Side-chain replacements in a nanobody against ribosomal protein uS15

The target was the bacterial small ribosomal subunit protein uS15.

Target sequence: MSITAERKKELMGEFATAKGDTGSPEVQVAILSERIKNLTDHFKDHKKDNHSRRGLLALVSQRRSLLDYLKRKDDVRYQTLIEKLGLRR

Starting nanobody (numbered sequentially, not by an antibody scheme): QLQLVETGGGLVKPGGSLRLSCVVSGFTVEDNFMAWVRQAPGKELEWVSTILSGAGMIYYEDSVRGRFTISTDNAKNTLYLQMSSLKPEDTAVYYCARGAGILGDSLGDLGPWGQGTQVTVSS

In silico complex, binder last:
């Protein structure tokens, strides 16, 4: 379950830390979160798709690593990102 | 004012080594995913490697794993690709870019890009 180019542009625009930001932890966590959501929804309908399951596990691990890094490096950025993503409600 | 400048390409014999450099201004390499991609003559762009050095996250395309090492010097804001055991099929223009092209993702999300540096592996 990939993410469309249009959706990636929306997320990059929303989460950019500066104009043209394609590589910050914030942008990448936002993209990962959307891909995780899409792939999780895929599992509701295709529970025996082992290829997609391995892909989901990799994405979750990458997001965790980025979030842990951001929290260690700059807790304010971390809290802002979590709030924008709705992960702390 | 974002700028990426690749250097270090050249002609090398099979089995040889080169180190590519990418000097970055306008953003911090330590806090951004950085990637090397390459384009062989007549071929499409191919992702090579990605790093987020602040998080210790490093990824390689299968054909270069064990031969290439991506790294950064964060004090100089510079990205490197150490290439060893070079093969003729590694001949390409090598670009550095901001963005992850996260593992099997589209290369269209990478940017900004440098102008590239030519690597030629030939007898």

Every structure and binding outcome described here was predicted by computation rather than measured.

(1) The first mutant changed L to F at position 52, in CDR2, where the leucine had only grazed target L66. Predicted affinity was much higher, and this became the working design. F52 packed against target P25, L66 and Y69, while binder A55 lost its contact with Y69. The aromatic ring probably spanned a hydrophobic patch that leucine could hardly reach.

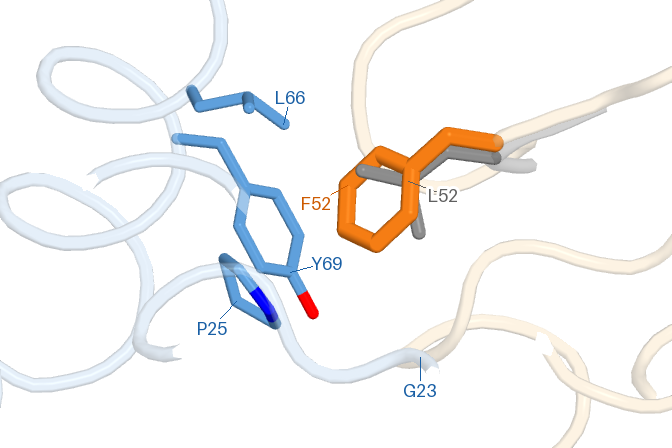
L to F at position 52, with the old side chain in gray, the new one in orange, and target G23, P25, L66 and Y69 in blue. Only one of the repeated predictions is pictured each time, with dashes for its possible hydrogen bonds; only those that persist from model to model count as bonds in the text.

(2) G to H at position 99 replaced a CDR3 glycine in faint contact with target T22 and G23. This mutant was a far poorer predicted binder than the working design and was dropped. The H99 backbone hydrogen-bonded to target Q28, and binder D31, G54 and A100 gained contacts with target P25, R72 and T22, respectively. These gains did not explain the outcome, but CDR3 may have needed glycine's small size or flexibility.

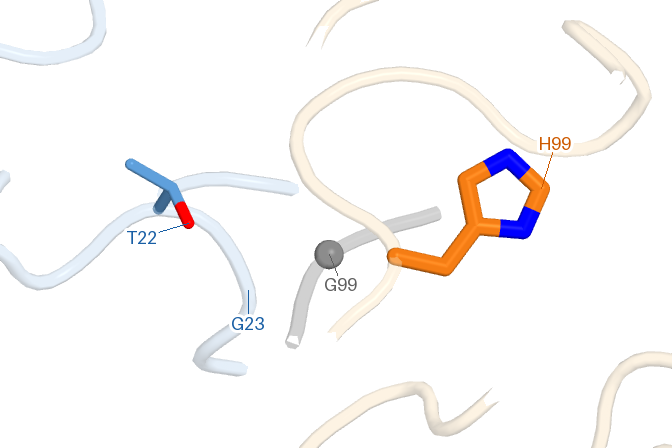
G to H at position 99, beside target T22 and G23.

(3) A to D at position 100 altered a CDR3 residue that rested against target Q28. The replacement was expected to reduce affinity and was not kept. Aspartate still met Q28, but binder L103 lost its packing against target Q62. A charged group may have been costly to shield from water here, or may have shifted the loop.

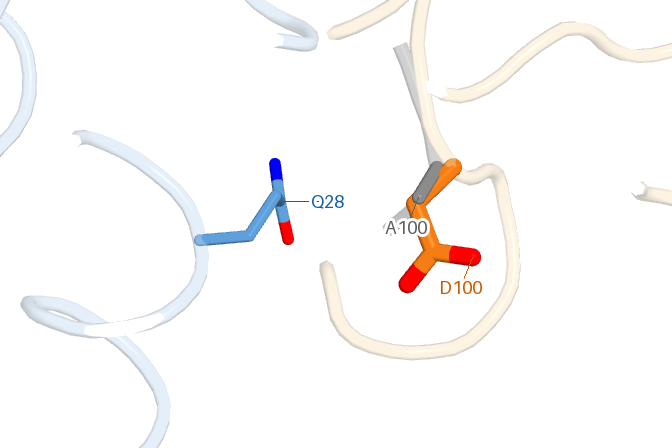
A to D at position 100, with target Q28.

(4) F to L at position 33, in CDR1, removed a ring that lay against target G23, Q28 and L66, from a residue whose backbone hydrogen-bonded to that of G23. Predicted affinity was essentially unchanged, and F33 was retained. Leucine kept the backbone bond but packed only against Q28. Binder A55 regained target Y69, and binder R98 traded its packing against target G23 for packing and a salt bridge with target D21. These gains may have offset the smaller hydrophobic surface.

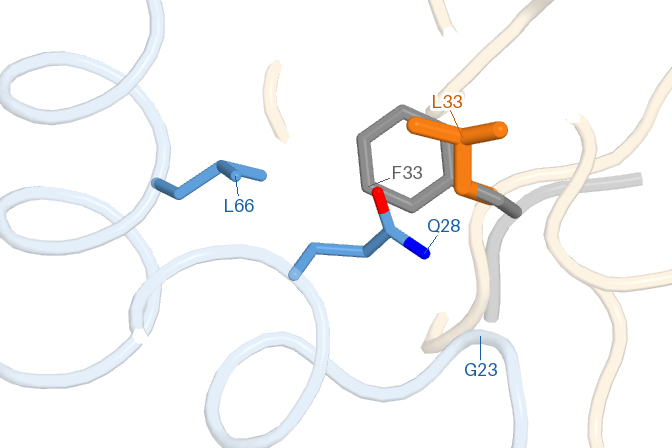
F to L at position 33, with target G23, Q28 and L66.

(5) Y to I at position 59 replaced a CDR2 tyrosine that leaned on target Q62. Predicted affinity was lower, so the tyrosine stayed. Isoleucine made no consistent contact with the target, although binder A55 picked up target S65. The shorter, branched side chain apparently could not reach the helix as the ring had.

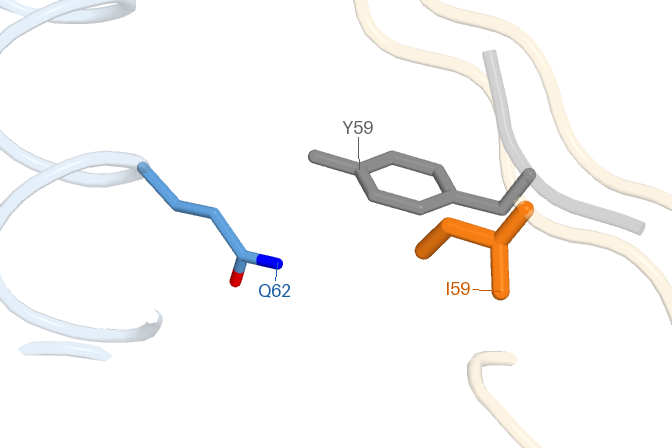
Y to I at position 59, with target Q62.

(6) F to S at position 33 again removed the ring that contacted target G23, Q28 and L66. The mutant was a poorer predicted binder and was set aside. Serine preserved only the backbone hydrogen bond to G23. Binder L103 lost target Q62, while the backbone of binder G54 gained a hydrogen bond to target R72. Since leucine had been tolerated, the position seemed to need some hydrophobic bulk as well as its backbone bond.

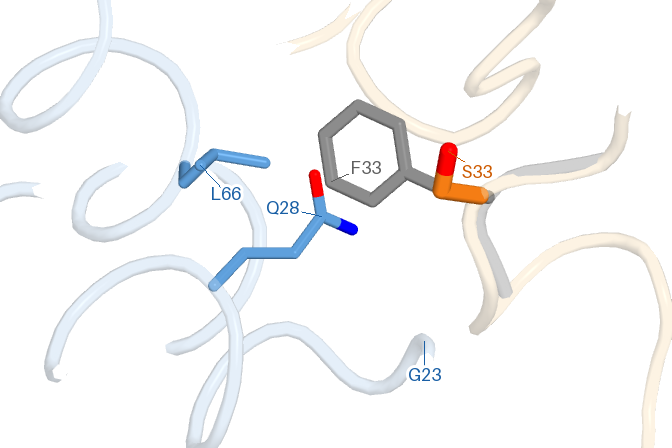
F to S at position 33, with target G23, Q28 and L66.

(7) D to F at position 31 changed a CDR1 aspartate that formed a salt bridge with target R77 and both hydrogen-bonded to and packed against target Y69. The replacement was predicted to diminish binding sharply and was discarded. The nanobody could not be placed reliably on the target, so its new contacts were unknown. The likely cause was that phenylalanine added bulk while offering neither the charge nor the side-chain hydrogen bond.

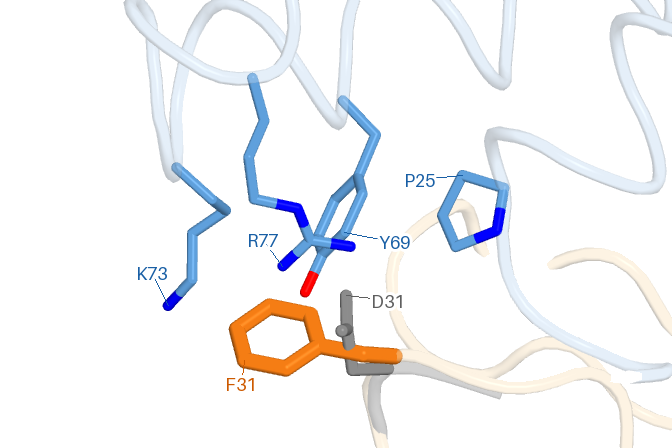
D to F at position 31, with target P25, Y69, K73 and R77.

(8) G to W at position 54 replaced a CDR2 glycine that brushed target Y69 and R72. Predicted affinity was far lower, and the glycine was kept. No trustworthy model of the complex emerged. There may have been no room for an indole so near the target helix, or the CDR2 turn may have depended on a backbone shape that favored glycine.

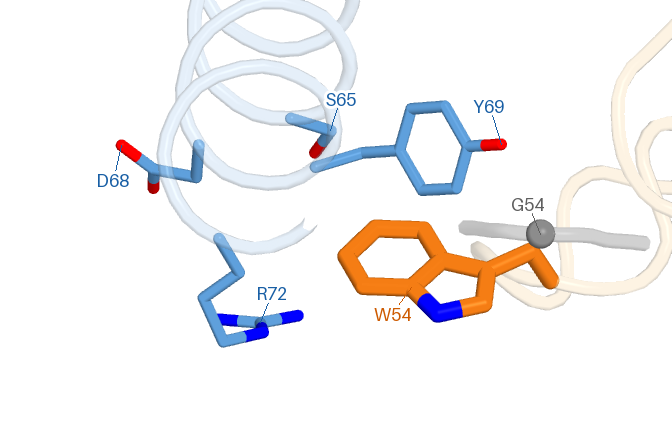
G to W at position 54, with target S65, D68, Y69 and R72.

(9) F to I at position 52 exchanged the ring lying against target P25, L66 and Y69 for a branched aliphatic group. This was expected to reduce affinity greatly, so F52 remained in the working design. The mutant's binding geometry was too uncertain to interpret. With both leucine and isoleucine well behind phenylalanine, the patch appeared to call for the reach and flat face of a ring rather than hydrophobicity alone.

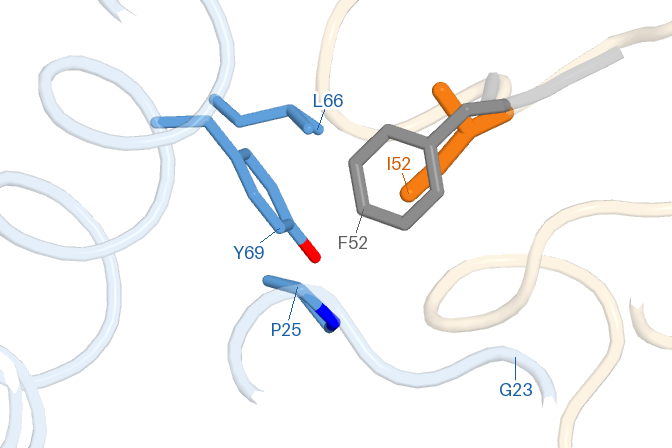
F to I at position 52, with target G23, P25, L66 and Y69.

(10) G to D at position 111 added a side chain to a CDR3 residue whose backbone hydrogen-bonded to target T22. The mutant was a better predicted binder and became the working design. D111 kept that bond and made no new contact itself, but binder R98 gained a further hydrogen bond to T22. The benefit may have been indirect, with a residue less flexible than glycine steadying the base of CDR3.

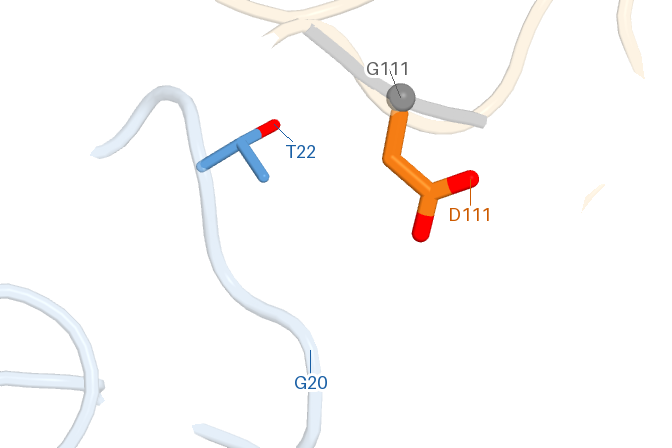
G to D at position 111, with target G20 and T22.

(11) D to W at position 111 replaced the new aspartate, which engaged target T22 only through its backbone. The replacement was predicted to boost binding further and was carried forward alongside F52. Tryptophan retained the hydrogen bond and also packed against target G20. Because glycine leaves its backbone exposed, this target loop probably offered a good surface for a broad ring. The negative charge was evidently dispensable.

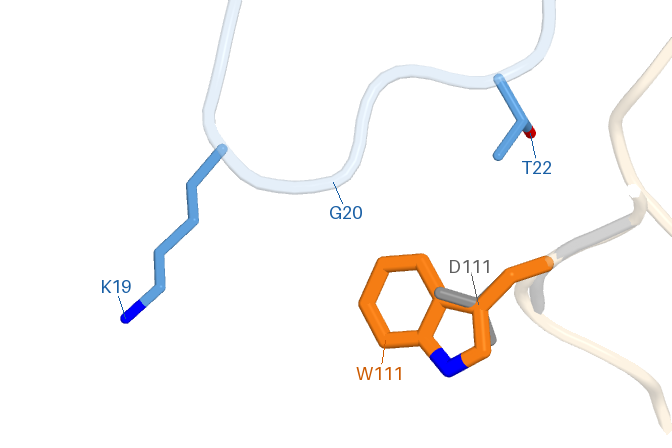
D to W at position 111, with target K19, G20 and T22.

(12) D to Y at position 105 changed a CDR3 aspartate that had formed salt bridges with target K8 and R35 in the starting design, but only skimmed them and target I3 in the working design. Predicted affinity stayed about the same, and the replacement was not adopted. Tyrosine packed against target M12, T22, Q28 and I31 and hydrogen-bonded to the T22 backbone, while the backbone of binder L103 bonded to Q28. Why these added contacts brought no net gain was unclear.

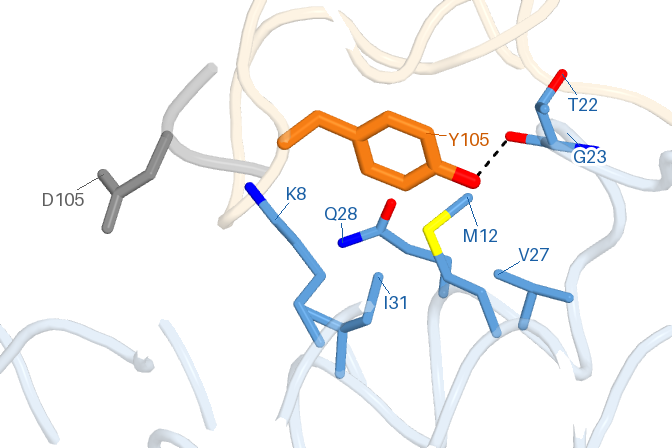
D to Y at position 105, with target K8, M12, T22, Q28 and I31.

(13) G to N at position 99 returned to the glycine that lightly touched target T22 and G23. The mutant was a much poorer predicted binder and was rejected. It gave no dependable arrangement of the two proteins. Together with the histidine result, this suggested that the site had little room for a side chain or relied on glycine's backbone freedom.

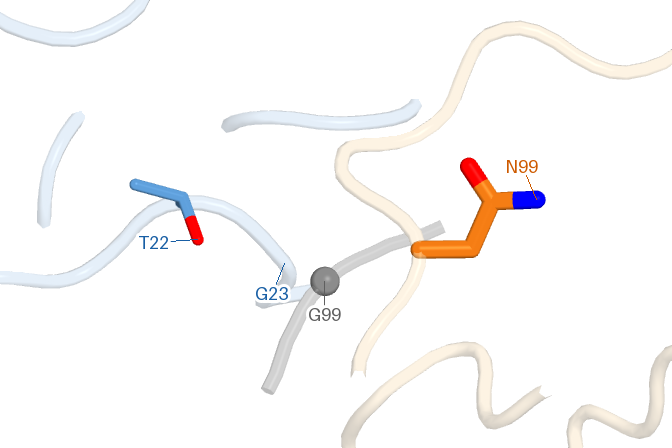
G to N at position 99, with target T22 and G23.

(14) F to W at position 33 enlarged the ring that sat against target G23, Q28 and L66. Predicted affinity was lower, and phenylalanine was again retained. Tryptophan touched the same residues and kept the backbone bond to G23, so the contacts did not account for the loss. With leucine tolerated and both serine and tryptophan disfavored, the site seemed best suited to a hydrophobic group of intermediate size.

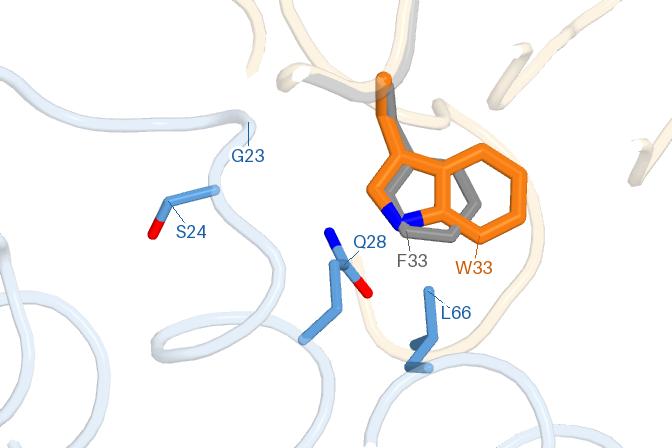
F to W at position 33, with target G23, S24, Q28 and L66.

(15) D to Y at position 109 replaced a CDR3 aspartate that packed against target K8 and M12 and formed a salt bridge with K8. The replacement was predicted to diminish binding and was not kept. Tyrosine lay along target A5, K8, K9 and M12 and hydrogen-bonded to the A5 backbone. Wider coverage of this helix apparently did not make up for the lost charge pair.

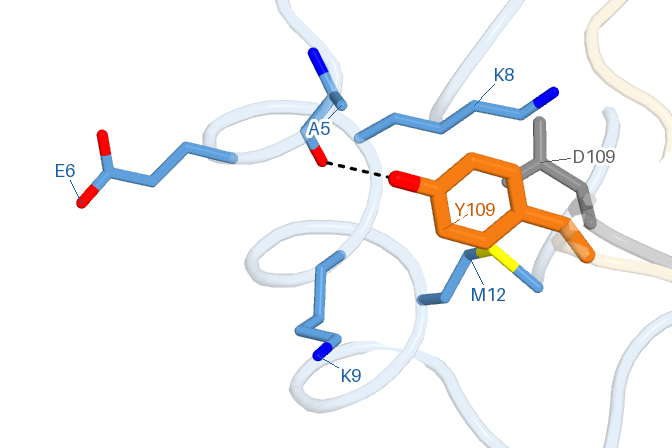
D to Y at position 109, with target A5, K8, K9 and M12.

(16) E to D at position 30 shortened a CDR1 side chain in marginal contact with target Y69 and K73. Predicted affinity was little changed, and E30 stayed. Aspartate touched the same residues just as faintly, although binder D31 no longer packed against Y69. At this peripheral site, the length of the acidic side chain seemed to matter little.

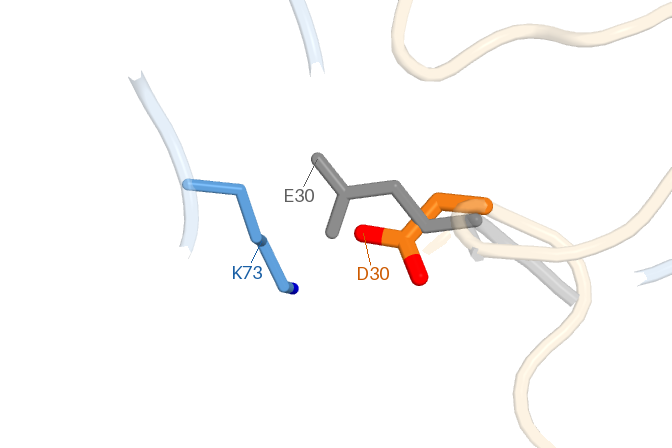
E to D at position 30, with target K73.

The best design overall was mutant 11, which differed from the start by L to F at position 52 and G to W at position 111. It was a far better predicted binder than the starting nanobody, and its interface was modelled with confidence.

Final sequence: QLQLVETGGGLVKPGGSLRLSCVVSGFTVEDNFMAWVRQAPGKELEWVSTIFSGAGMIYYEDSVRGRFTISTDNAKNTLYLQMSSLKPEDTAVYYCARGAGILGDSLGDLWPWGQGTQVTVSS

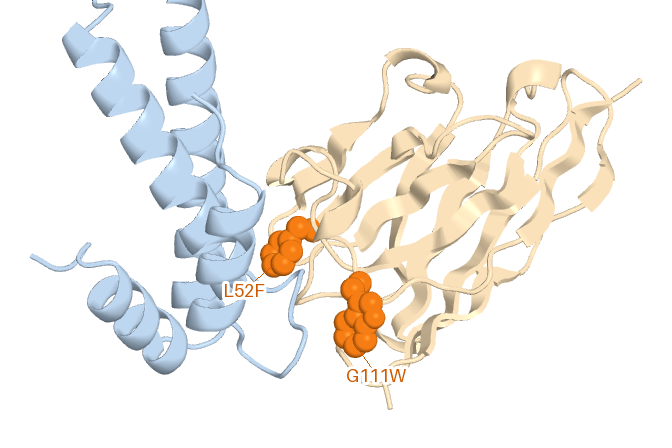
The whole final complex, with the target in pale blue, the binder in pale orange, and the changed side chains, binder F52 and W111, as orange spheres.

Against this target, the predictions favored hydrophobic coverage of the surface around target P25, Q28, L66 and Y69. That meant an aromatic ring at binder position 52 and phenylalanine or leucine at position 33, with binder M57 and Y59 extending toward target Q62. The target loop from G20 to S24 was held by hydrogen bonds from binder N32, F33, R98 and W111, most involving backbone atoms, and a large ring was the best option tried at position 111. The predictions also favored keeping aspartate at binder positions 31 and 109, paired with target R77 and K8, respectively.

They disfavored trading those two charges for aromatic rings, replacing binder G54 or G99 with the larger residues tried, putting aspartate at position 100 or isoleucine at 52 or 59, and making position 33 very small or very large. Extra contacts alone were not a reliable sign of higher predicted affinity.